Client: One phenylalanine stands out on this target: large, greasy and exposed on a helix, with charged residues around it. The target is the DNA protection during starvation protein from Mesomycoplasma, and the binder is a 69-residue minibinder.

Target sequence: MKNNKNELFFLETLQSTLQIAYQNISNIHWHISGLHFFTIHKQTDKLRADILEFIDMTAEKLVMLHHNAIVDSKKIEQLSRIKEDTSLSFKEDSTQLVVNYLEEILKLITSVTFSFSATVQPMIDEIILSLDKWRWQFEKNY

Starting binder: SNFTPEEQERLKAEAQALRDEMIEAYFDADDDGDDEREDYVLRLLTRVLDKMKAEDYEAAVEIARDFLN

Co-folded model of the target and the binder:
Amino acid sequence: MKNNKNELFFLETLQSTLQIAYQNISNIHWHISGLHFFTIHKQTDKLRADILEFIDMTAEKLVMLHHNAIVDSKKIEQLSRIKEDTSLSFKEDSTQLVVNYLEEILKLITSVTFSFSATVQPMIDEIILSLDKWRWQFEKNY
Amino acid sequence: SNFTPEEQERLKAEAQALRDEMIEAYFDADDDGDDEREDYVLRLLTRVLDKMKAEDYEAAVEIARDFLN
């Protein structure tokens, strides 16, 4: 079986990055206040539901490739390209934080120097399409 | 930068090769069940990747070479 170790490491990094992004966006969803509260609260909830689906898809892809999904929280923190944000107060300018998280994920994907295998590429395309649209929508709200 | 464009390109290529070698070592430790070594390699690899993202290829190479010694 020909597995690209760079592809496997990328998938571990993507899963871990998505998990930290999910956590950071959940923090915004819970602690947002002030101007645009209803819109940001609702849209971050929808966004994190999509990210949760992409976490599941990425973790399952690792298993389909005869590897393990990442389950160790220490390893998730080490692999993630997004750092945990433990702030407890967010205002309407937090939409820029969301945009930044989405840009980090998109940059992780677009900066690879290898070609994804045929069974991985469609998942990557779906994630790109979704997160690029979410980035545009949150940019409009700023 | 203290490096010519030609030197910077050589450092980039070296950093990429060493990164790939470290990725291999990470999975080798995982295959061996050597959790302590896996954790060590991943910590160093993460530092290498951070330096490469910042385009500091000299620092990336230094970290990676220290691992290989």
């Amino acid at each position: 079986m020909k597995n690209n170790k760079n592809e496997l490491f990328f998938l571990e990094t993507l899963q871990s990055t998505l998990q930290i992004a999910y956590q950071n966006i959940s923090n915004i969803h819970w602690h947002i206040s002030g101007l645009h509260f209803f819109t940001i609260h609702k849209q971050t909830d929808k966004l994190r539901a999509d990210i949760l689906e992409f976490i599941d898809m990425t973790a399952e892809k690792l298993v389909m490739l005869h590897h393990n999904a990442i389950v160790d929280s220490k390893k998730i923190e080490q692999l993630s390209r997004i750092k945990e944000d433990t702030s407890l107060s967010f205002k309407e300018d937090s939409t820029q934080l969301v945009v930044n998280y989405l840009e980090e994920i998109l940059k992780l994907i677009t900066s690879v120097t290898f070609s994804f295998s045929a069974t991985v590429q469609p998942m990557i395309d779906e994630i790109i399409l979704s997160l690029d649209k979410w980035r545009w929508q949150f940019e409009k709200n700023y | 930068s203290n490096f010519t464009p030609e030197e910077q390109e050589r450092l980039k290529a070296e950093a990429q090769a060493l990164r790939d070698e470290m990725i291999e070592a990470y999975f080798d430790a995982d295959d061996d069940g050597d959790d302590e070594r896996e954790d060590y390699v991943l910590r160093l690899l993460t530092r290498v990747l951070d330096k490469m993202k910042a385009e500091d290829y000299e620092a990336a190479v230094e970290i990676a070479r220290d691992f290989l010694n």

What meets that phenylalanine at the start?

Consultant: It is the target's Phe9. The binder's helix 1 covers it with Ile23, Tyr26 and Phe27, and helix 2 with Leu42, Leu45 and Leu49. Around that core, the target offers Lys5, Glu12, Lys74, Lys75, Gln78 and Arg81 for polar and charged contacts. Poses and outcomes alike are a structure model's estimates of the interface; no experiment has confirmed any of them.

Client: Take D20Q on helix 1 with L45A and L49M on helix 2. Do they strengthen or weaken the complex with the target?

Consultant: They are predicted to weaken it, so the start remains the running best. Leu45 packs against the target's Phe9, and Ala45 no longer reaches it. Met49 still covers Phe9, and Gln20 gains a hydrogen bond to the target's Asn6, but the binder's Ile23 loses Lys5. The likeliest reason is the smaller side chain at 45, which leaves Phe9 less covered.

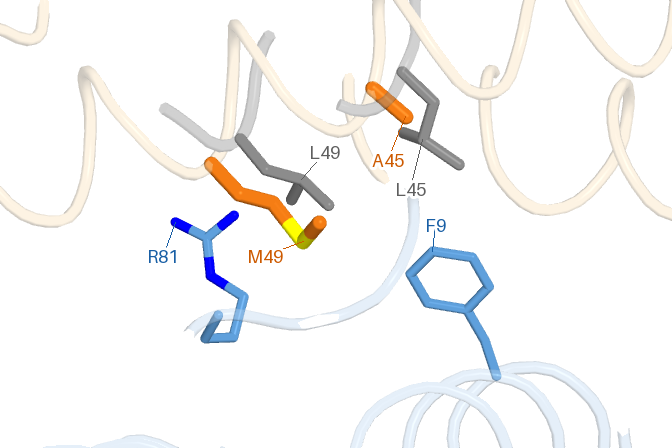
L49M and L45A on the binder near the target's Phe9 and Arg81, with old side chains gray, new ones orange and target residues blue. These views use one predicted model apiece and draw its polar contacts as dashes; only those that persist from model to model count as bonds in the text.

Client: Next, D30E near the end of helix 1, with D39N and L42E on helix 2. How does that binder compare with the running best?

Consultant: It is predicted to bind far worse, and is not kept. The model no longer settles on a pose, so there are no new contacts to read. Before the changes, Leu42 packs on the target's Phe9, Lys75, Gln78 and Leu79, while Asp39 pairs with Lys74 and hydrogen-bonds to Gln78. A charged Glu42 probably suits the greasy part of that surface poorly.

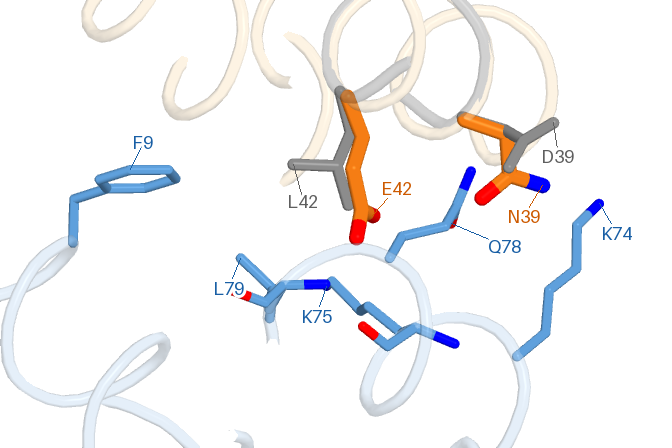
L42E and D39N, laid onto the earlier design's pose, beside the target's Phe9, Lys74, Lys75, Gln78 and Leu79.

Client: Weaker or stronger: the binder with D39Q and T46I, both on helix 2?

Consultant: Stronger, by prediction, and it becomes the running best. The contacts don't explain why. Gln39 keeps the hydrogen bond to the target's Gln78 but gives up the salt bridge to Lys74. Ile46 loses Thr46's hydrogen bond to the backbone of Gln78 and only grazes that residue. Even the binder's Tyr26 lets go of Lys75.

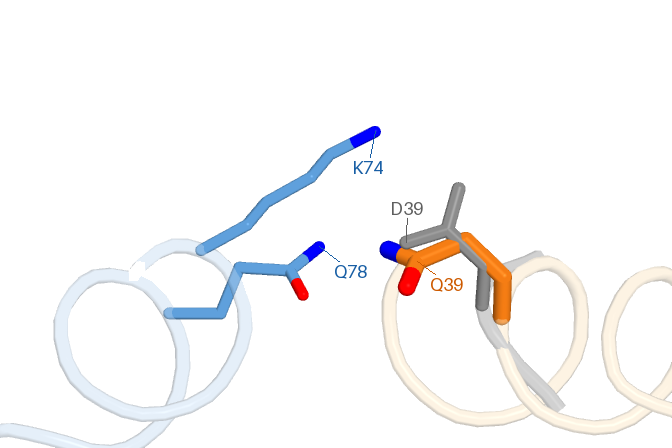
D39Q on the binder beside the target's Lys74 and Gln78.

Client: Now Q16I and E24A on helix 1, with K53E on helix 2. Does this variant affect how the binder binds?

Consultant: It seems to: binding is predicted to improve, and all three changes are carried forward. Lys53 pairs with the target's Glu104; Glu53 pairs instead with Arg81 and Lys107, though it now sits near Glu104, a like charge. The new pairings are a plausible source of the gain, but the changes aren't separated. Ile16 loses a faint touch on Thr113, Ala24 keeps only a light one on Lys5, and Leu42 loses Phe9.

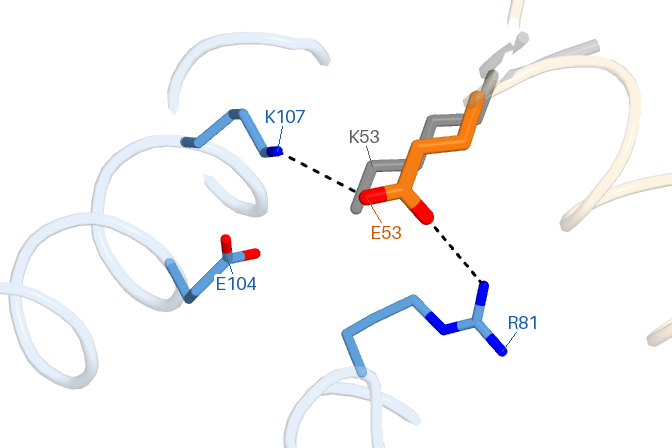
K53E on the binder beside the target's Arg81, Glu104 and Lys107.

Client: And Y26I on helix 1 with Q39R and I46M on helix 2: stronger or weaker?

Consultant: Weaker, the model predicts, so the running best stands. Tyr26 packs on the target's Phe9 and Glu12 and hydrogen-bonds to Glu12 and Lys75; Ile26 holds none of that. Arg39 loses the bond to Gln78. Met46 keeps Gln78 and adds Leu79, while Ile23 gains Asn6 and Leu42 regains Phe9. Isoleucine has no polar group to replace tyrosine's hydrogen bonds, which may be much of the loss.

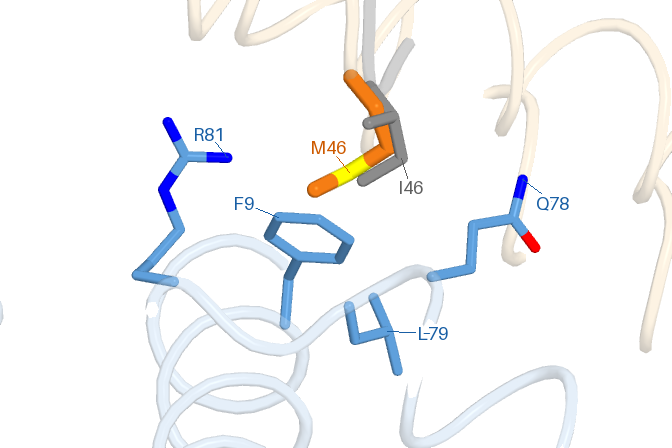
I46M on the binder near the target's Phe9, Gln78, Leu79 and Arg81.

Client: What about A24E and F27Y on helix 1, plus Q39E on helix 2?

Consultant: The complex is predicted to weaken, and the variant is dropped. Yet Tyr27 keeps all of Phe27's packing, on the target's Lys5, Leu8, Phe9, Glu12 and His67, and its side chain adds hydrogen bonds to Glu12 and the backbone of Phe9. Glu24 packs on Lys5, and Leu42 regains Phe9. On the other side, Glu39 loses Gln78 and Tyr26 no longer packs on Glu12. These contacts don't settle the cause.

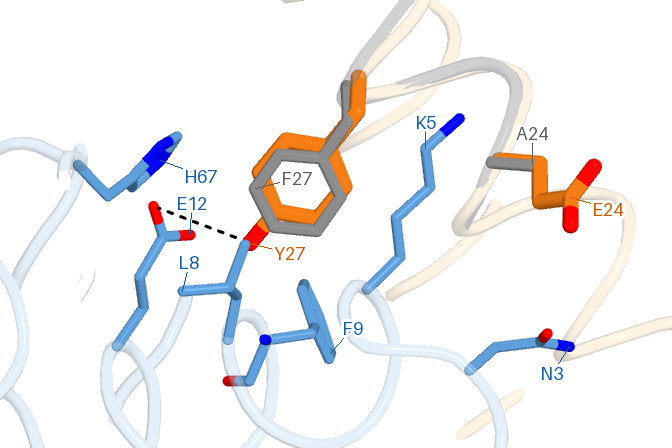
F27Y and A24E on the binder among the target's Asn3, Lys5, Leu8, Phe9, Glu12 and His67.

Client: Try I23Y and F27Y on helix 1 with E38D at the start of helix 2. How does it compare with the running best?

Consultant: Far worse, as predicted, so nothing is carried forward. Tyr23 keeps the target's Lys5 and Phe9 and gains Asn6. Tyr27 makes its hydrogen bonds to Glu12 and the Phe9 backbone, but this time its packing on Leu8, Phe9 and His67 is gone. Asp38 loses Glu38's salt bridge to Lys75, perhaps because aspartate is shorter. The binder's Asp28 also loses Lys5.

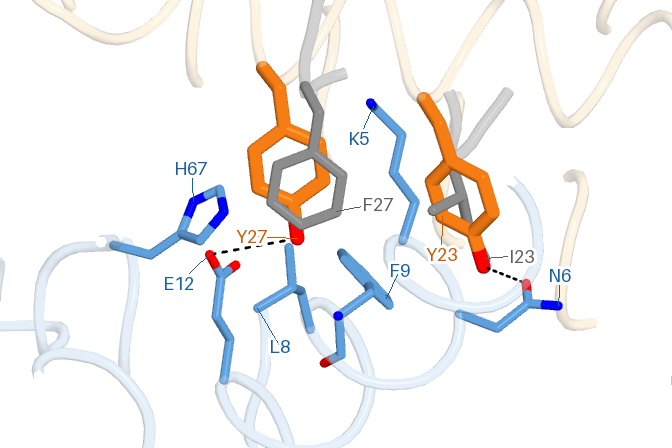
F27Y and I23Y on the binder among the target's Lys5, Asn6, Leu8, Phe9, Glu12 and His67.

Client: Does R19M on helix 1, with E38K and R43F on helix 2, strengthen or weaken the complex?

Consultant: It is expected to weaken it, and the running best is unchanged. Glu38 pairs with the target's Lys75, whereas Lys38 sets two positive charges near each other, a reasonable suspect. Phe43 removes a similar clash between Arg43 and Lys74 but only brushes Gln78. Met19 loses a slight touch on Thr113.

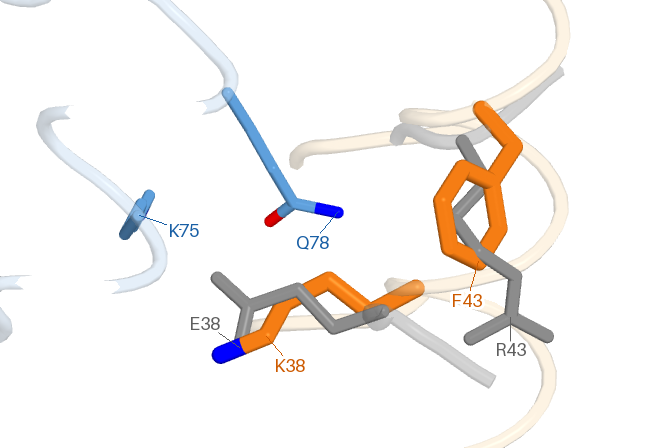
E38K and R43F on the binder beside the target's Lys75 and Gln78.

Client: R19K and I23S on helix 1, E53A on helix 2. Weaker or stronger?

Consultant: Much weaker in the prediction, so it is set aside. Ser23 still touches the target's Phe9 but loses Lys5, and Ala53 gives up the salt bridges to Arg81 and Lys107. Lys19 no longer grazes Thr113. A new salt bridge from the binder's Asp31 to Lys5 doesn't make up for this. Less greasy surface at 23 and no charge at 53 could both contribute.

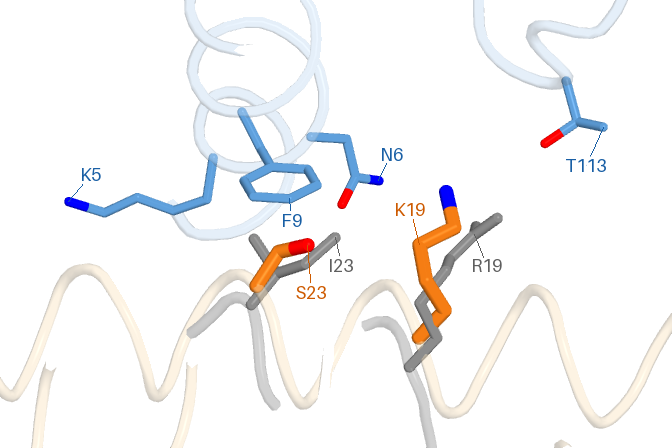
I23S and R19K on the binder near the target's Lys5, Asn6, Phe9 and Thr113.

Client: F27Y again, on helix 1, now with Q39E and L49I on helix 2. Does it affect binding?

Consultant: It doesn't appear to: the two are predicted to bind about equally, and the running best stays. Tyr27 keeps Phe27's packing and adds its hydrogen bonds to the target's Glu12 and Phe9 backbone. Ile49 covers Phe9 as Leu49 does. Against that, Glu39 loses Gln78 and Glu53 loses Lys107. Gains and losses may simply offset.

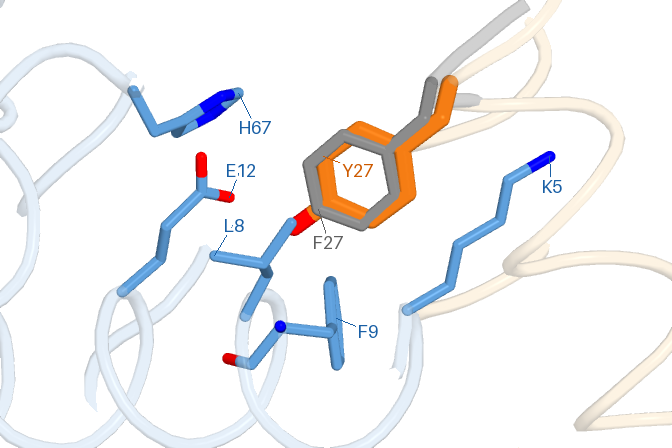
F27Y on the binder among the target's Lys5, Leu8, Phe9, Glu12 and His67.

Client: D30Q near the end of helix 1 and A59T on helix 3 both sit away from the target. How does that binder fare?

Consultant: It is predicted to bind far worse, and is not adopted. The model finds no pose it trusts. Neither Asp30 nor Ala59 has a steady target contact beforehand, so the interface offers no explanation.

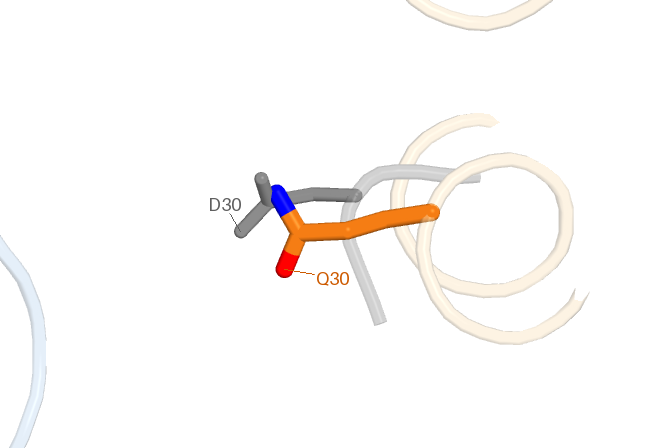
D30Q, laid onto the earlier design's pose, with no target residue close enough to be drawn.

Client: Then E21Y on helix 1 and E38Y on helix 2?

Consultant: Far weaker, by prediction; the running best holds. Again the pose is too uncertain to read. What can be said is that Glu38 pairs with the target's Lys75, and an uncharged tyrosine cannot form that salt bridge. Glu21 has only a faint touch on Lys2 to lose.

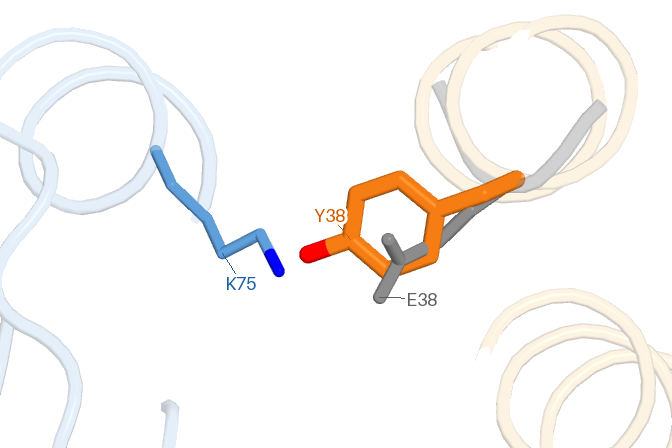
E38Y, laid onto the earlier design's pose, beside the target's Lys75.

Client: Three changes on helix 1: E21D, Y26K and F27N. Stronger or weaker?

Consultant: Much weaker, the model predicts, and they are rejected. Lys26 forms a salt bridge with the target's Glu12 but gives up Phe9 and Lys75. Asn27 merely grazes Lys5 and His67, where Phe27 packs on five residues. Asp21 loses its light contact with Lys2. Replacing two aromatics with polar side chains probably strips cover from Phe9.

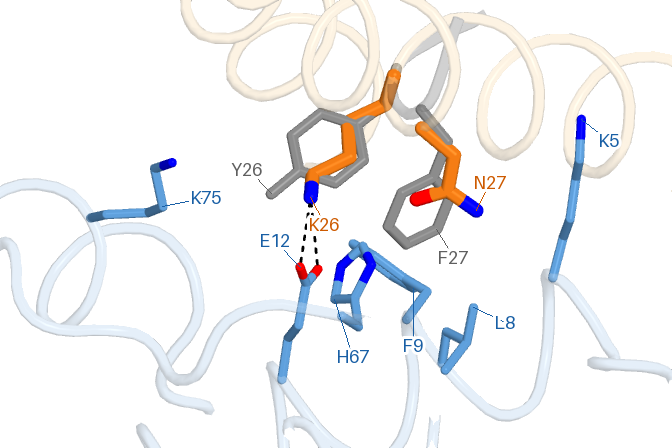
F27N and Y26K on the binder among the target's Lys5, Leu8, Phe9, Glu12, His67 and Lys75.

Client: And F27Y on helix 1 with L42K and L45Y on helix 2?

Consultant: The prediction is far weaker binding, with no dependable pose, so the running best remains. Leu42 packs on the target's Lys75 and Gln78, and Leu45 on Phe9. Lys42 would bring a positive charge towards Lys75, a likely problem, though the three changes can't be told apart.

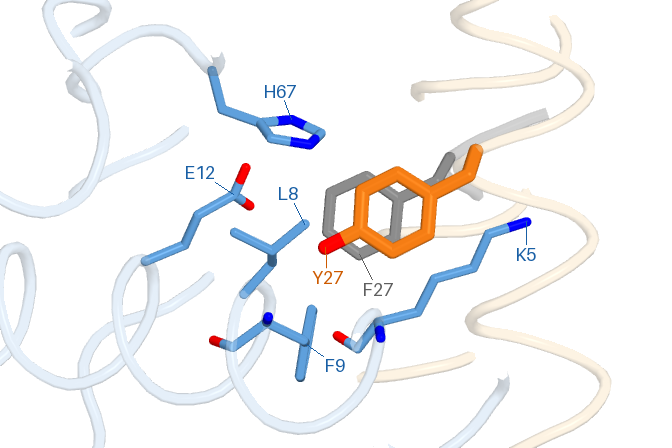
F27Y, laid onto the earlier design's pose, among the target's Lys5, Leu8, Phe9, Glu12 and His67.

Client: F27Y and D30Q on helix 1, L49I on helix 2. How does this variant compare?

Consultant: It is predicted to bind better, and becomes the running best. Tyr27 packs on the target's Lys5, Leu8, Phe9 and Glu12 and hydrogen-bonds to Glu12 and the Phe9 backbone. Gln30 lightly touches Glu12, His67 and Lys75, Ile49 stays on Phe9, and Leu42 regains it. Glu53 loses Lys107. The added polar contacts at 27 may help, but F27Y with L49I and Q39E showed no gain, so the credit stays shared.

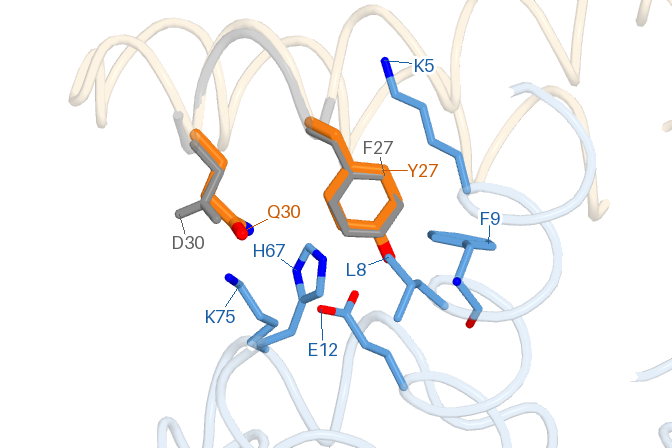
F27Y and D30Q on the binder among the target's Lys5, Leu8, Phe9, Glu12, His67 and Lys75.

Client: D35G on helix 2 and I63V on helix 3: any effect?

Consultant: None to speak of; binding is predicted to be comparable, and the running best is kept. Neither position has a steady target contact before or after, which fits the result.

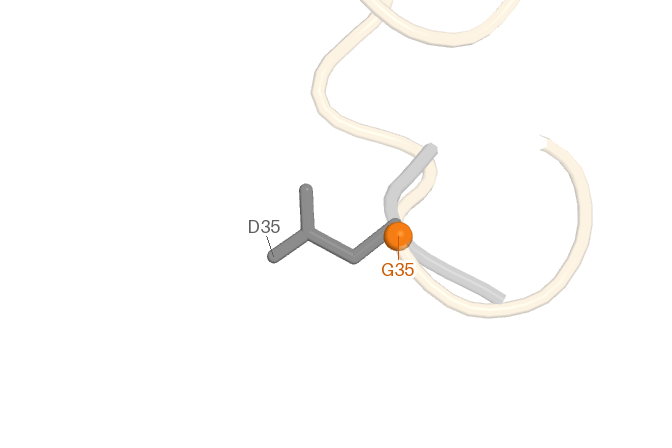
D35G on the binder, with no target residue close enough to be drawn.

Client: Last, D28N on helix 1 and I49T on helix 2?

Consultant: Neither stronger nor weaker, by prediction, so they are not carried forward. Asn28 swaps a salt bridge with the target's Lys5 for a light touch. Thr49 leaves Phe9 and grazes Arg81, while the binder's Ile16 picks up Thr113. The model seems to tolerate both losses here.

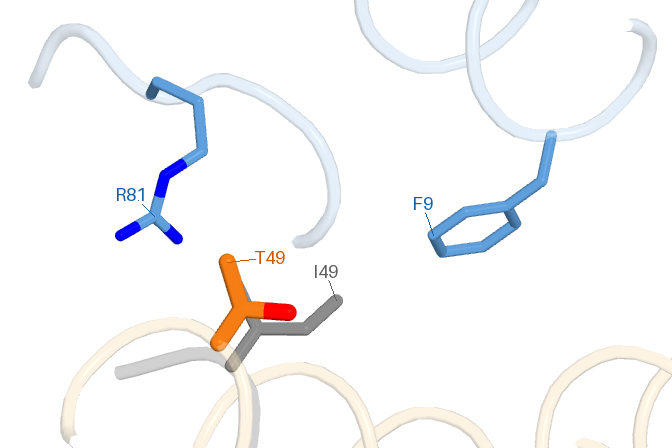
I49T on the binder beside the target's Phe9 and Arg81.

Client: So which design ends up best?

Consultant: The one that carries Q16I, E24A, F27Y, D30Q, D39Q, T46I, L49I and K53E. It is predicted to bind far better than the start, with a confident pose.

Final binder: SNFTPEEQERLKAEAIALRDEMIAAYYDAQDDGDDEREQYVLRLLIRVIDKMEAEDYEAAVEIARDFLN

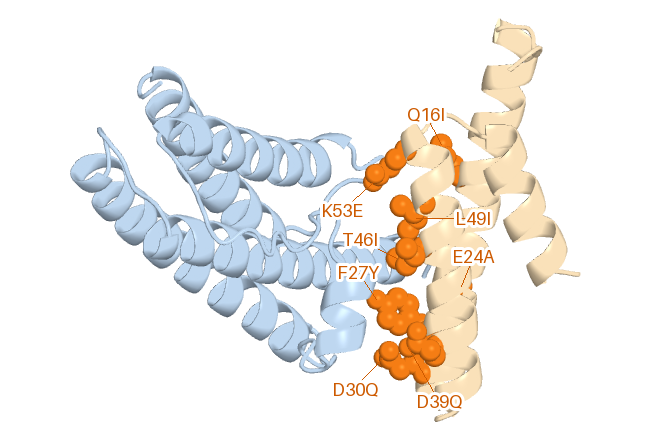
The whole final complex, target pale blue and binder pale orange, with side chains that differ from the start shown as orange spheres.

Client: What does this target want from a binder?

Consultant: The predictions favor greasy cover over the target's Phe9. Keep Ile23, Leu42 and Leu45: each replacement tried there falls in a weaker variant, including charges at 42 and either alanine or tyrosine at 45. Position 49 looks more forgiving, since even threonine holds level. Keep an aromatic at 26 and 27; tyrosine suits 26, and at 27 it can add hydrogen bonds, though its results depend on its companions.

Around that core, match charge. Glutamate at 38 faces Lys75, and aspartate, lysine and tyrosine there all come with losses. Glutamate at 53 suits Arg81, and glutamine at 39 keeps Gln78. Avoid positive charge near Lys75 and small or polar side chains against Phe9. Most of these changes were tried together, so treat each lesson as a strong hint, not proof.